# Mutating a minibinder against an Erwinia DUF1311 protein

The target was a DUF1311 domain-containing protein from Erwinia: MKKSLAFVLLICQASFAQENCATITNSEQYYNCSYIKKEAATKRLDAVYSKYLTEVTHSYTAHKNIGEDLLAKIKKSQVAWLNYMHATCDIYAFQIDENNQRHTAAINQCVTDMSEKRVTELAEMIANI

The starting binder, and first template, was: SEDALESLPDEIFARVLETFQPESPEEELNAVLWVFGHLGGALEVGEFDEDAEDEELAEQVLDAADAAIEDYVETGGESLADRFFRQ

Modelled complex:
């Protein structure tokens, strides 16, 4: 398991140098870990989205007008997805008092989960170029 | 072939610290998450030749890490979500 698990462990170890999120014991640690996970997931999504734009640009060098039209559609799709995610996560956290730190943690967890699913969706779109 | 893959986290972290010399815990966390997030993205899209020898695979990962570091310098480490919510 050296190759696949090593990359997963890389992300976990680097993200939690100051916090041990494998053993959460209090609410402040729970919130801090939710923030770290959300930041990691959104940065992974940004990387895959940027890769998608680059791959389209490279694949359409001979047909730049078509490539630019596709880039515009991809950008529109991602903006719509970000709005959808934000609205969805507000629903997810609706029952928790907005002044409670658990509300923000629930938002972070929702953003993490949706971003990881979007990473998979974008990776499939890249593979189909 | 030593434990080239096992030493990657420490080596990547050292390169991040050497390049950015972060002045706060927030800067350090942002830079580290940026680089390892981009490595996770590269893994997800199949950028690495997983059949390569361990040393060659480690070099591929380090090359990707160096590219992510360069991108961080160019963008200031700001994700698309961050730019979106500033609007």
């Amino acid at each position: 398991m050296k190759k696949s698990l090593a990359f997963v462990l890389l992300i976990c170890q680097a993200s939690f140098a100051q916090e041990n999120c494998a053993t959460i014991t209090n609410s402040e640690q729970y919130y801090n870990c939710s923030y770290i996970k959300k930041e990691a997931a959104t940065k992974r999504l940004d990387a895959v989205y940027s890769k998608y734009l680059t791959e389209v640009t490279h694949s359409y060098t001979a047909h730049k007008n078509i490539g630019e039209d596709l880039l515009a559609k991809i950008k529109k799709s991602q903006v719509a997805w970000l709005n959808y995610m934000h609205a969805t996560c507000d629903i997810y956290a609706f029952q928790i008092d907005e002044n409670n730190q658990r509300h923000t943690a629930a938002i972070n967890q929702c953003v993490t989960d949706m971003s990881e699913k979007r990473v998979t969706e974008l990776a499939e779109m890249i593979a189909n170029i | 072939s030593e434990d080239a893959l096992e030493s990657l986290p420490d080596e990547i972290f050292a390169r991040v610290l050497e390049t950015f010399q972060p002045e706060s815990p927030e800067e350090e966390l942002n830079a580290v998450l940026w680089v390892f997030g981009h490595l996770g993205g590269a893994l997800e899209v199949g950028e690495f030749d997983e059949d390569a020898e361990d040393e060659e695979l480690a070099e591929q990962v380090l090359d990707a890490a160096d590219a992510a570091i360069e991108d961080y310098v160019e963008t200031g480490g700001e994700s698309l979500a961050d730019r979106f919510f500033r609007q």

No experiment stood behind these structures or binding outcomes; all were predictions.

## Binder helices 1, 3 and 4

In trial 1, for aspartate 10 to glutamine together with glutamate 59 to arginine, predicted binding held about steady. Neither original residue had a lasting contact with the target. Gln10, on helix 1, only grazed the target's Phe16, and Arg59, on helix 3, found no regular partner. The template was kept.

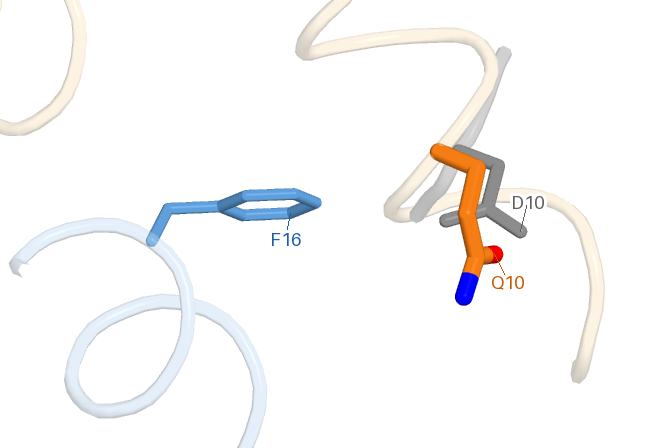
Aspartate 10 to glutamine near target Phe16, with the old side chain in gray, the new one in orange and the target in blue. The close-ups each come from a single predicted structure, whose polar contacts are dashed; the text counts only contacts that most of the models share.

Against the template, leucine 80 to proline in trial 2 was predicted to give a poorer binder, and was dropped. Leu80, on helix 4, had rested against the target's Tyr49 and hydrogen-bonded through its backbone to the target's Asp46. The mutant could not be placed reliably. Proline lacks both leucine's reach and a backbone NH, and either loss may have mattered.

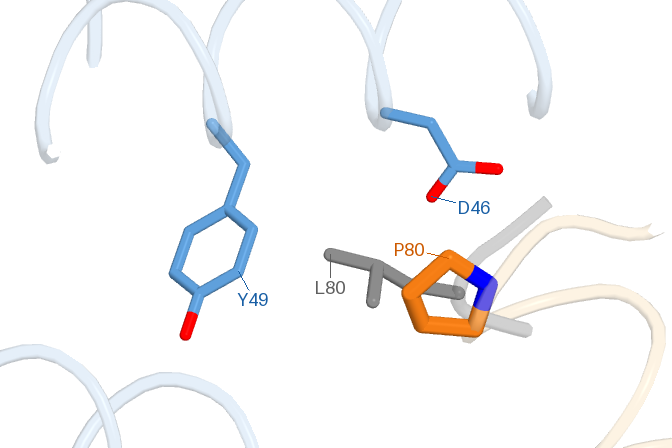
Leucine 80 to proline, with target Asp46 and Tyr49.

The variant in trial 3, phenylalanine 85 to leucine, showed a gain in computed affinity. Phe85 had lain against the target's His86, whereas Leu85 touched target Met85 and Val111 as well. A branched aliphatic side chain probably fitted this largely nonpolar patch better than a flat ring. The binder's Asp82 also gained a salt bridge to the target's Lys38. This variant became the template.

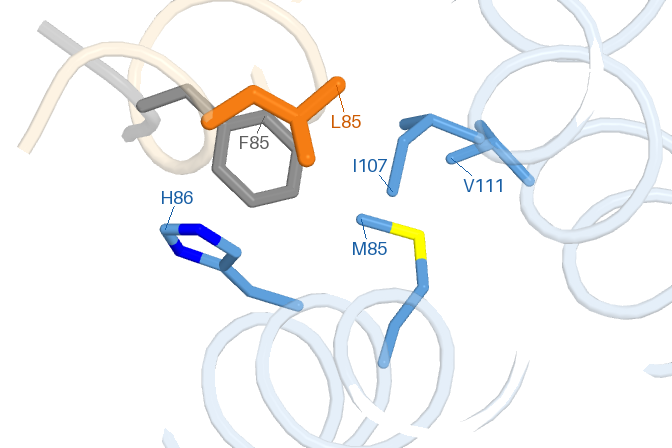
Phenylalanine 85 to leucine among target Met85, His86, Ile107 and Val111, with the old binder laid onto the new pose.

Trial 4 looked at leucine 85 to threonine, and the prediction was reduced binding. No dependable pose emerged to show what became of the contacts with target Met85, His86 and Val111. Threonine is shorter, more polar and less suited to a helix, so it plausibly covered that patch poorly. Leu85 stayed.

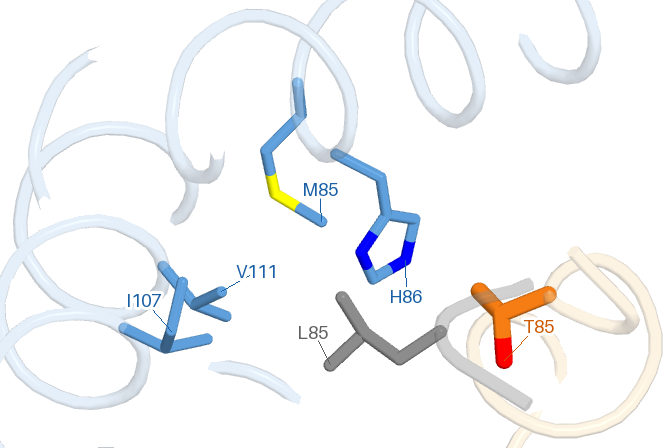
Leucine 85 to threonine, with target Met85, His86, Ile107 and Val111.

## Binder helix 2, with sites on helices 4 and 1

For glycine 41 to alanine, in trial 5, predicted binding was higher. Gly41, on helix 2, had only brushed the target's Arg44, Ala47 and Val48, while Ala41 settled against target Ala47, Val48 and Lys51. The added methyl group probably filled a small gap, and may also have steadied the helix. The binder's Leu80 lost its backbone hydrogen bond to the target's Asp46, but the variant still became the template.

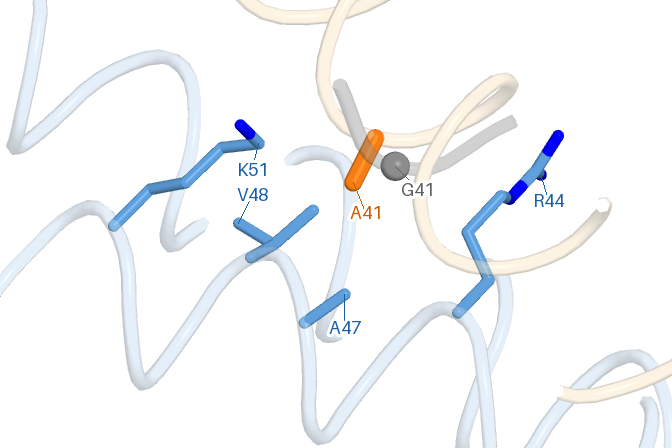
Glycine 41 to alanine, facing target Arg44, Ala47, Val48 and Lys51.

Against this template, alanine 41 to tryptophan in trial 6 was predicted to make a far poorer binder. The snug contact with target Ala47, Val48 and Lys51 gave way to an uncertain pose. A space that suited a methyl group most likely had no room for an indole ring, and Ala41 was retained.

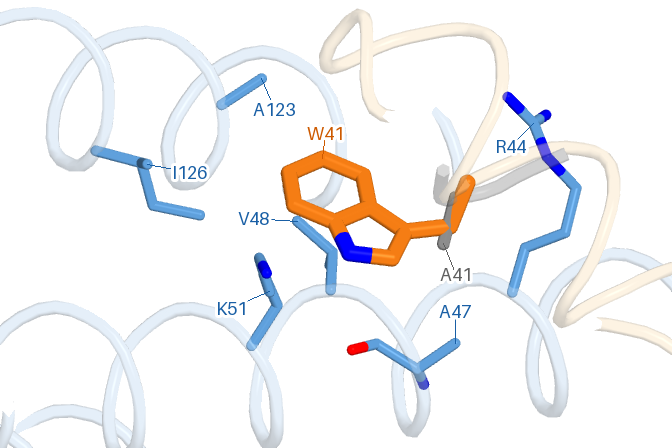
Alanine 41 to tryptophan, with target Arg44, Ala47, Val48, Lys51, Ala123 and Ile126.

Trial 7's variant, glycine 40 to serine, showed essentially no change in modelled affinity. Ser40 leaned on the target's Arg44, which glycine had scarcely reached, and the binder's Glu28 gained a hydrogen bond to the target's Gln18. Added contacts evidently did not guarantee a predicted gain, and the mutation was not kept.

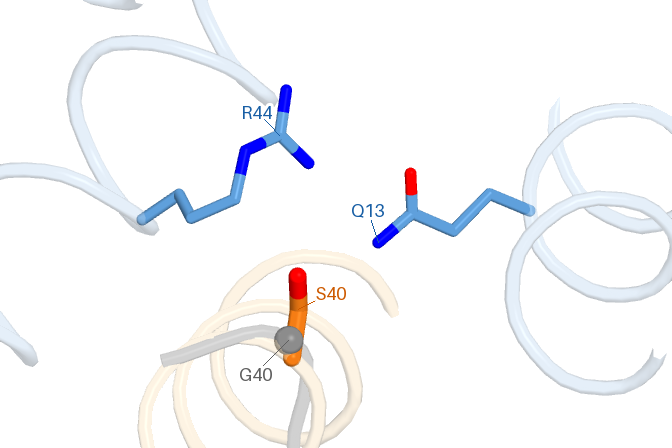
Glycine 40 to serine, beside target Gln13 and Arg44.

Trial 8 examined alanine 81 to valine, which was predicted to do little to binding. Ala81, on helix 4, had touched the target's Thr42, and Val81 reached target Leu82 too. Valine's weaker preference for helices may have offset the extra nonpolar contact. The template stayed as it was.

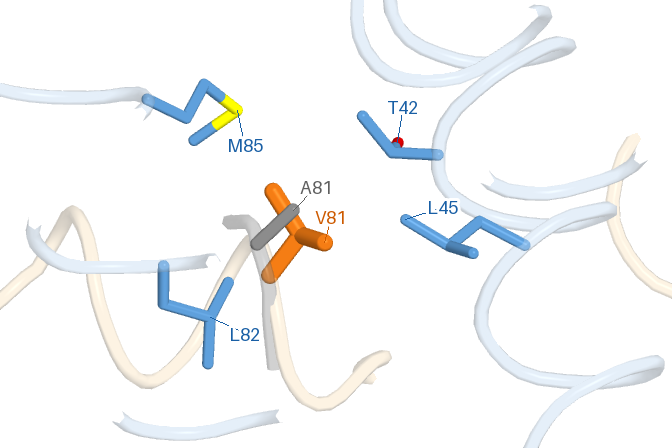
Alanine 81 to valine, with target Thr42, Leu45, Leu82 and Met85.

For glutamate 28 to arginine, in trial 9, computed binding stayed about level. Glu28, on helix 2, had skimmed the target's Phe16, and Arg28 merely skimmed its Gln18. The position seemed too peripheral for a charge reversal to matter, and Glu28 remained.

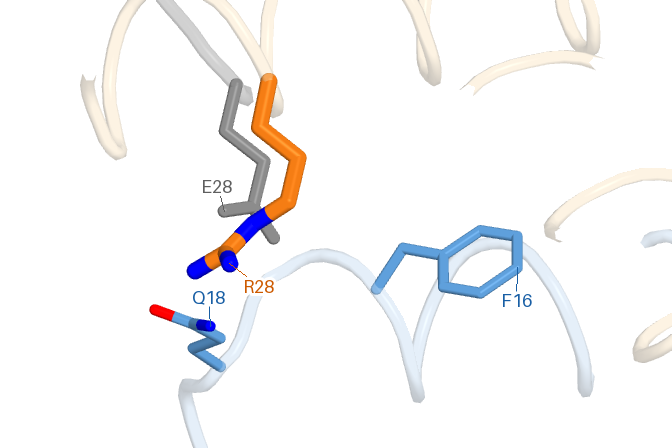
Glutamate 28 to arginine, near target Phe16 and Gln18.

Relative to the template, alanine 41 to threonine in trial 10 was expected to leave a weaker binder. Thr41 kept the contacts with target Ala47, Val48 and Lys51 and added a hydrogen bond to target Arg44. However, the binder's Glu44 and Val45 came away from the target's Val119 and Ala123, respectively. Together with the tryptophan result, this suggested that even modest bulk here disturbed the neighbouring packing. Alanine was kept.

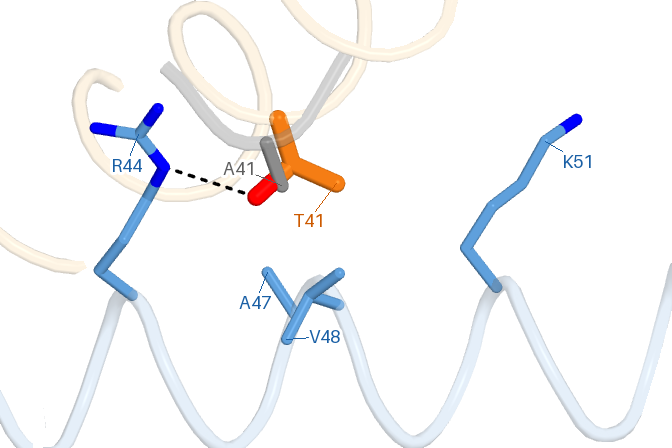
Alanine 41 to threonine, facing target Arg44, Ala47, Val48 and Lys51.

The variant in trial 11, leucine 33 to aspartate with alanine 41 to glutamate, showed a large loss in predicted affinity and was discarded. Leu33 had lain along the target's Glu39 and Lys43, and Ala41 against its Ala47, Val48 and Lys51. The mutant had no trustworthy pose. Burying carboxylates is costly, and Asp33 might also have repelled target Glu39, but the effects of the two mutations could not be separated.

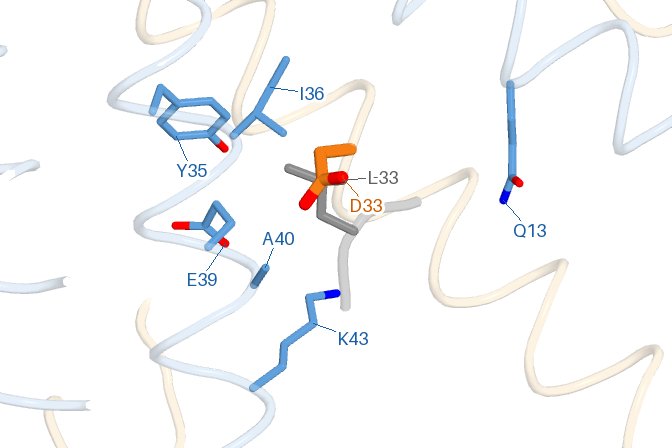
Leucine 33 to aspartate, with target Tyr35, Ile36, Glu39, Ala40 and Lys43.

Trial 12 tested leucine 5 to alanine, and the prediction was little effect on binding. Leu5, on helix 1, had made only glancing contact with the target's Lys3 and Val8, and Ala5 still grazed Val8. There was apparently little packing to lose. The template was unchanged.

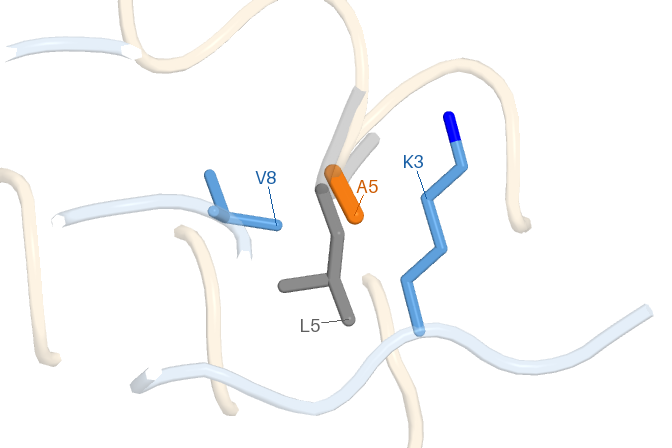
Leucine 5 to alanine, near target Lys3 and Val8.

## The target surface around Asp46 and Tyr35

In trial 13, for alanine 81 to serine with phenylalanine 84 to leucine, predicted binding was far higher. Ala81 had rested on the target's Thr42. Ser81 instead touched target Leu82 and hydrogen-bonded to target Asp46 through both backbone and side chain. Leu84 kept the contact that Phe84 had made with Leu82 and added the target's Tyr49 and Gln78.

A small hydroxyl is a natural partner for a carboxylate, and leucine may have nestled between the target's helices more easily than a rigid ring. Neither mutation was tried alone, so the credit belonged to the pair. Both entered the template.

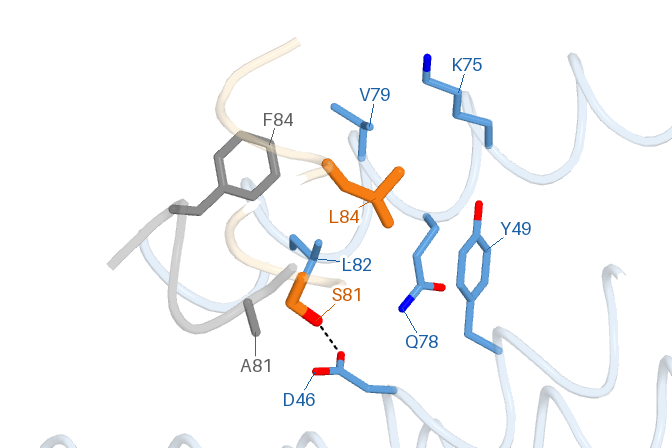
Alanine 81 to serine and phenylalanine 84 to leucine by target Asp46, Tyr49, Gln78 and Leu82, with the old binder laid onto the new pose.

Against that template, asparagine 30 to glutamate in trial 14 was predicted to give a poorer binder. Asn30, on helix 2, had hydrogen-bonded to the target's Lys43. Rather than forming a salt bridge with that lysine, Glu30 lost the bond and sat close to the target's Glu39. Repulsion between like charges was a likely cause, and Asn30 stayed.

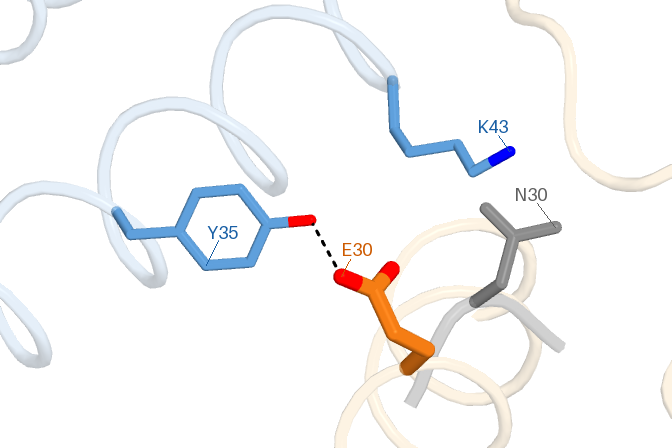
Asparagine 30 to glutamate, with target Tyr35 and Lys43.

## Sites across the binder's helices

The variant in trial 15, glutamate 59 to arginine alone, showed a gain in computed affinity and became the template. Neither side chain held a lasting contact with the target. Elsewhere, the binder's Asn30 switched its hydrogen bond from target Lys43 to Tyr35, binder Leu33 met that same tyrosine, and binder Val32 reached target Phe16. The contacts did not explain how position 59 produced this result. The same mutation had brought no predicted gain in trial 1, where it accompanied Gln10 on an earlier template.

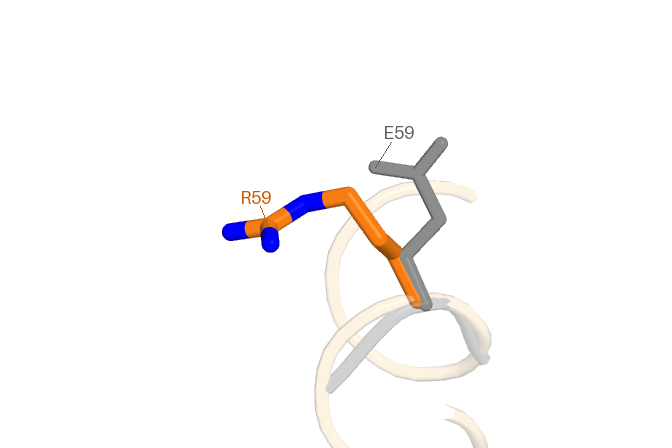
Glutamate 59 to arginine, with the old binder laid onto the new pose and no target residue near enough to draw.

Trial 16 looked at proline 9 to arginine, which was predicted to reduce binding. Pro9, on helix 1, had sat against the target's Val8, Cys12 and Phe16, but Arg9 kept only Cys12. The pose shifted, and the binder's Asn30 and Leu33 left target Tyr35. A long, charged side chain probably suited this nonpolar face less well than proline's compact ring. Pro9 was retained.

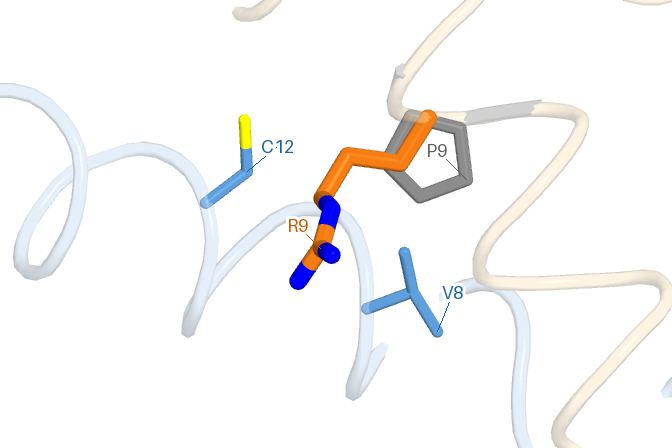
Proline 9 to arginine beside target Val8 and Cys12, with the old binder laid onto the new pose.

In trial 17, for tryptophan 34 to phenylalanine with serine 81 to phenylalanine, predicted binding was far lower. Phe34 lay against the target's Lys43, as Trp34 had. Phe81 still touched target Leu82 but lost serine's hydrogen bonds to target Asp46, and the binder shifted. Trading those bonds for bulk seemed the likelier cause, although the trial did not isolate it. Neither mutation was kept.

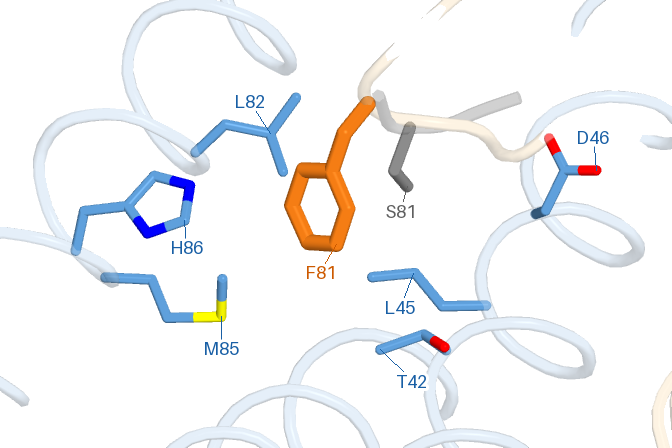
Serine 81 to phenylalanine, with target Thr42, Leu45, Asp46, Leu82, Met85 and His86.

## The whole interface

The best design was the template from trial 15, predicted to bind far better than the start. Its new residues were Ala41, Arg59, Ser81, Leu84 and Leu85, and its sequence was: SEDALESLPDEIFARVLETFQPESPEEELNAVLWVFGHLGAALEVGEFDEDAEDEELARQVLDAADAAIEDYVETGGESLSDRLLRQ

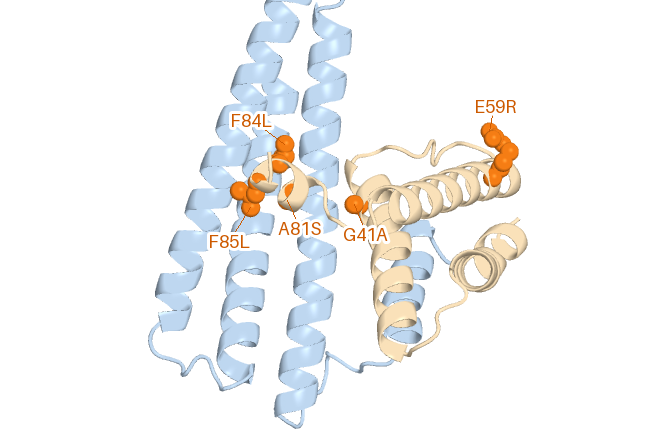
The final complex, with the target in pale blue, the binder in pale orange and the side chains that differ from the start as orange spheres.

On binder helix 4, the predictions favored leucines around a small hydrogen-bonding residue. In the final model, Leu80, Leu84 and Leu85 together covered the target's Tyr49 and Leu82, while Ser81 and the backbone of Leu80 bonded to the target's Asp46. The support for Ser81 and Leu84 came from paired mutations.

On binder helix 2, they favored alanine at 41, which ended up against target Lys43 and Arg44. They also favored a neutral polar residue at 30 and, less certainly, a nonpolar one at 33, both meeting target Tyr35. On helix 1, compact Pro9 suited the target's Val8, Cys12 and Phe16. Arg59 was favored in the later template, though it had no steady target contact.

The predictions argued against proline at binder position 80, threonine at 85, residues larger than alanine at 41, glutamate at 30 and arginine at 9. With less certainty, they also argued against an acid at 33 and a bulky ring at 81.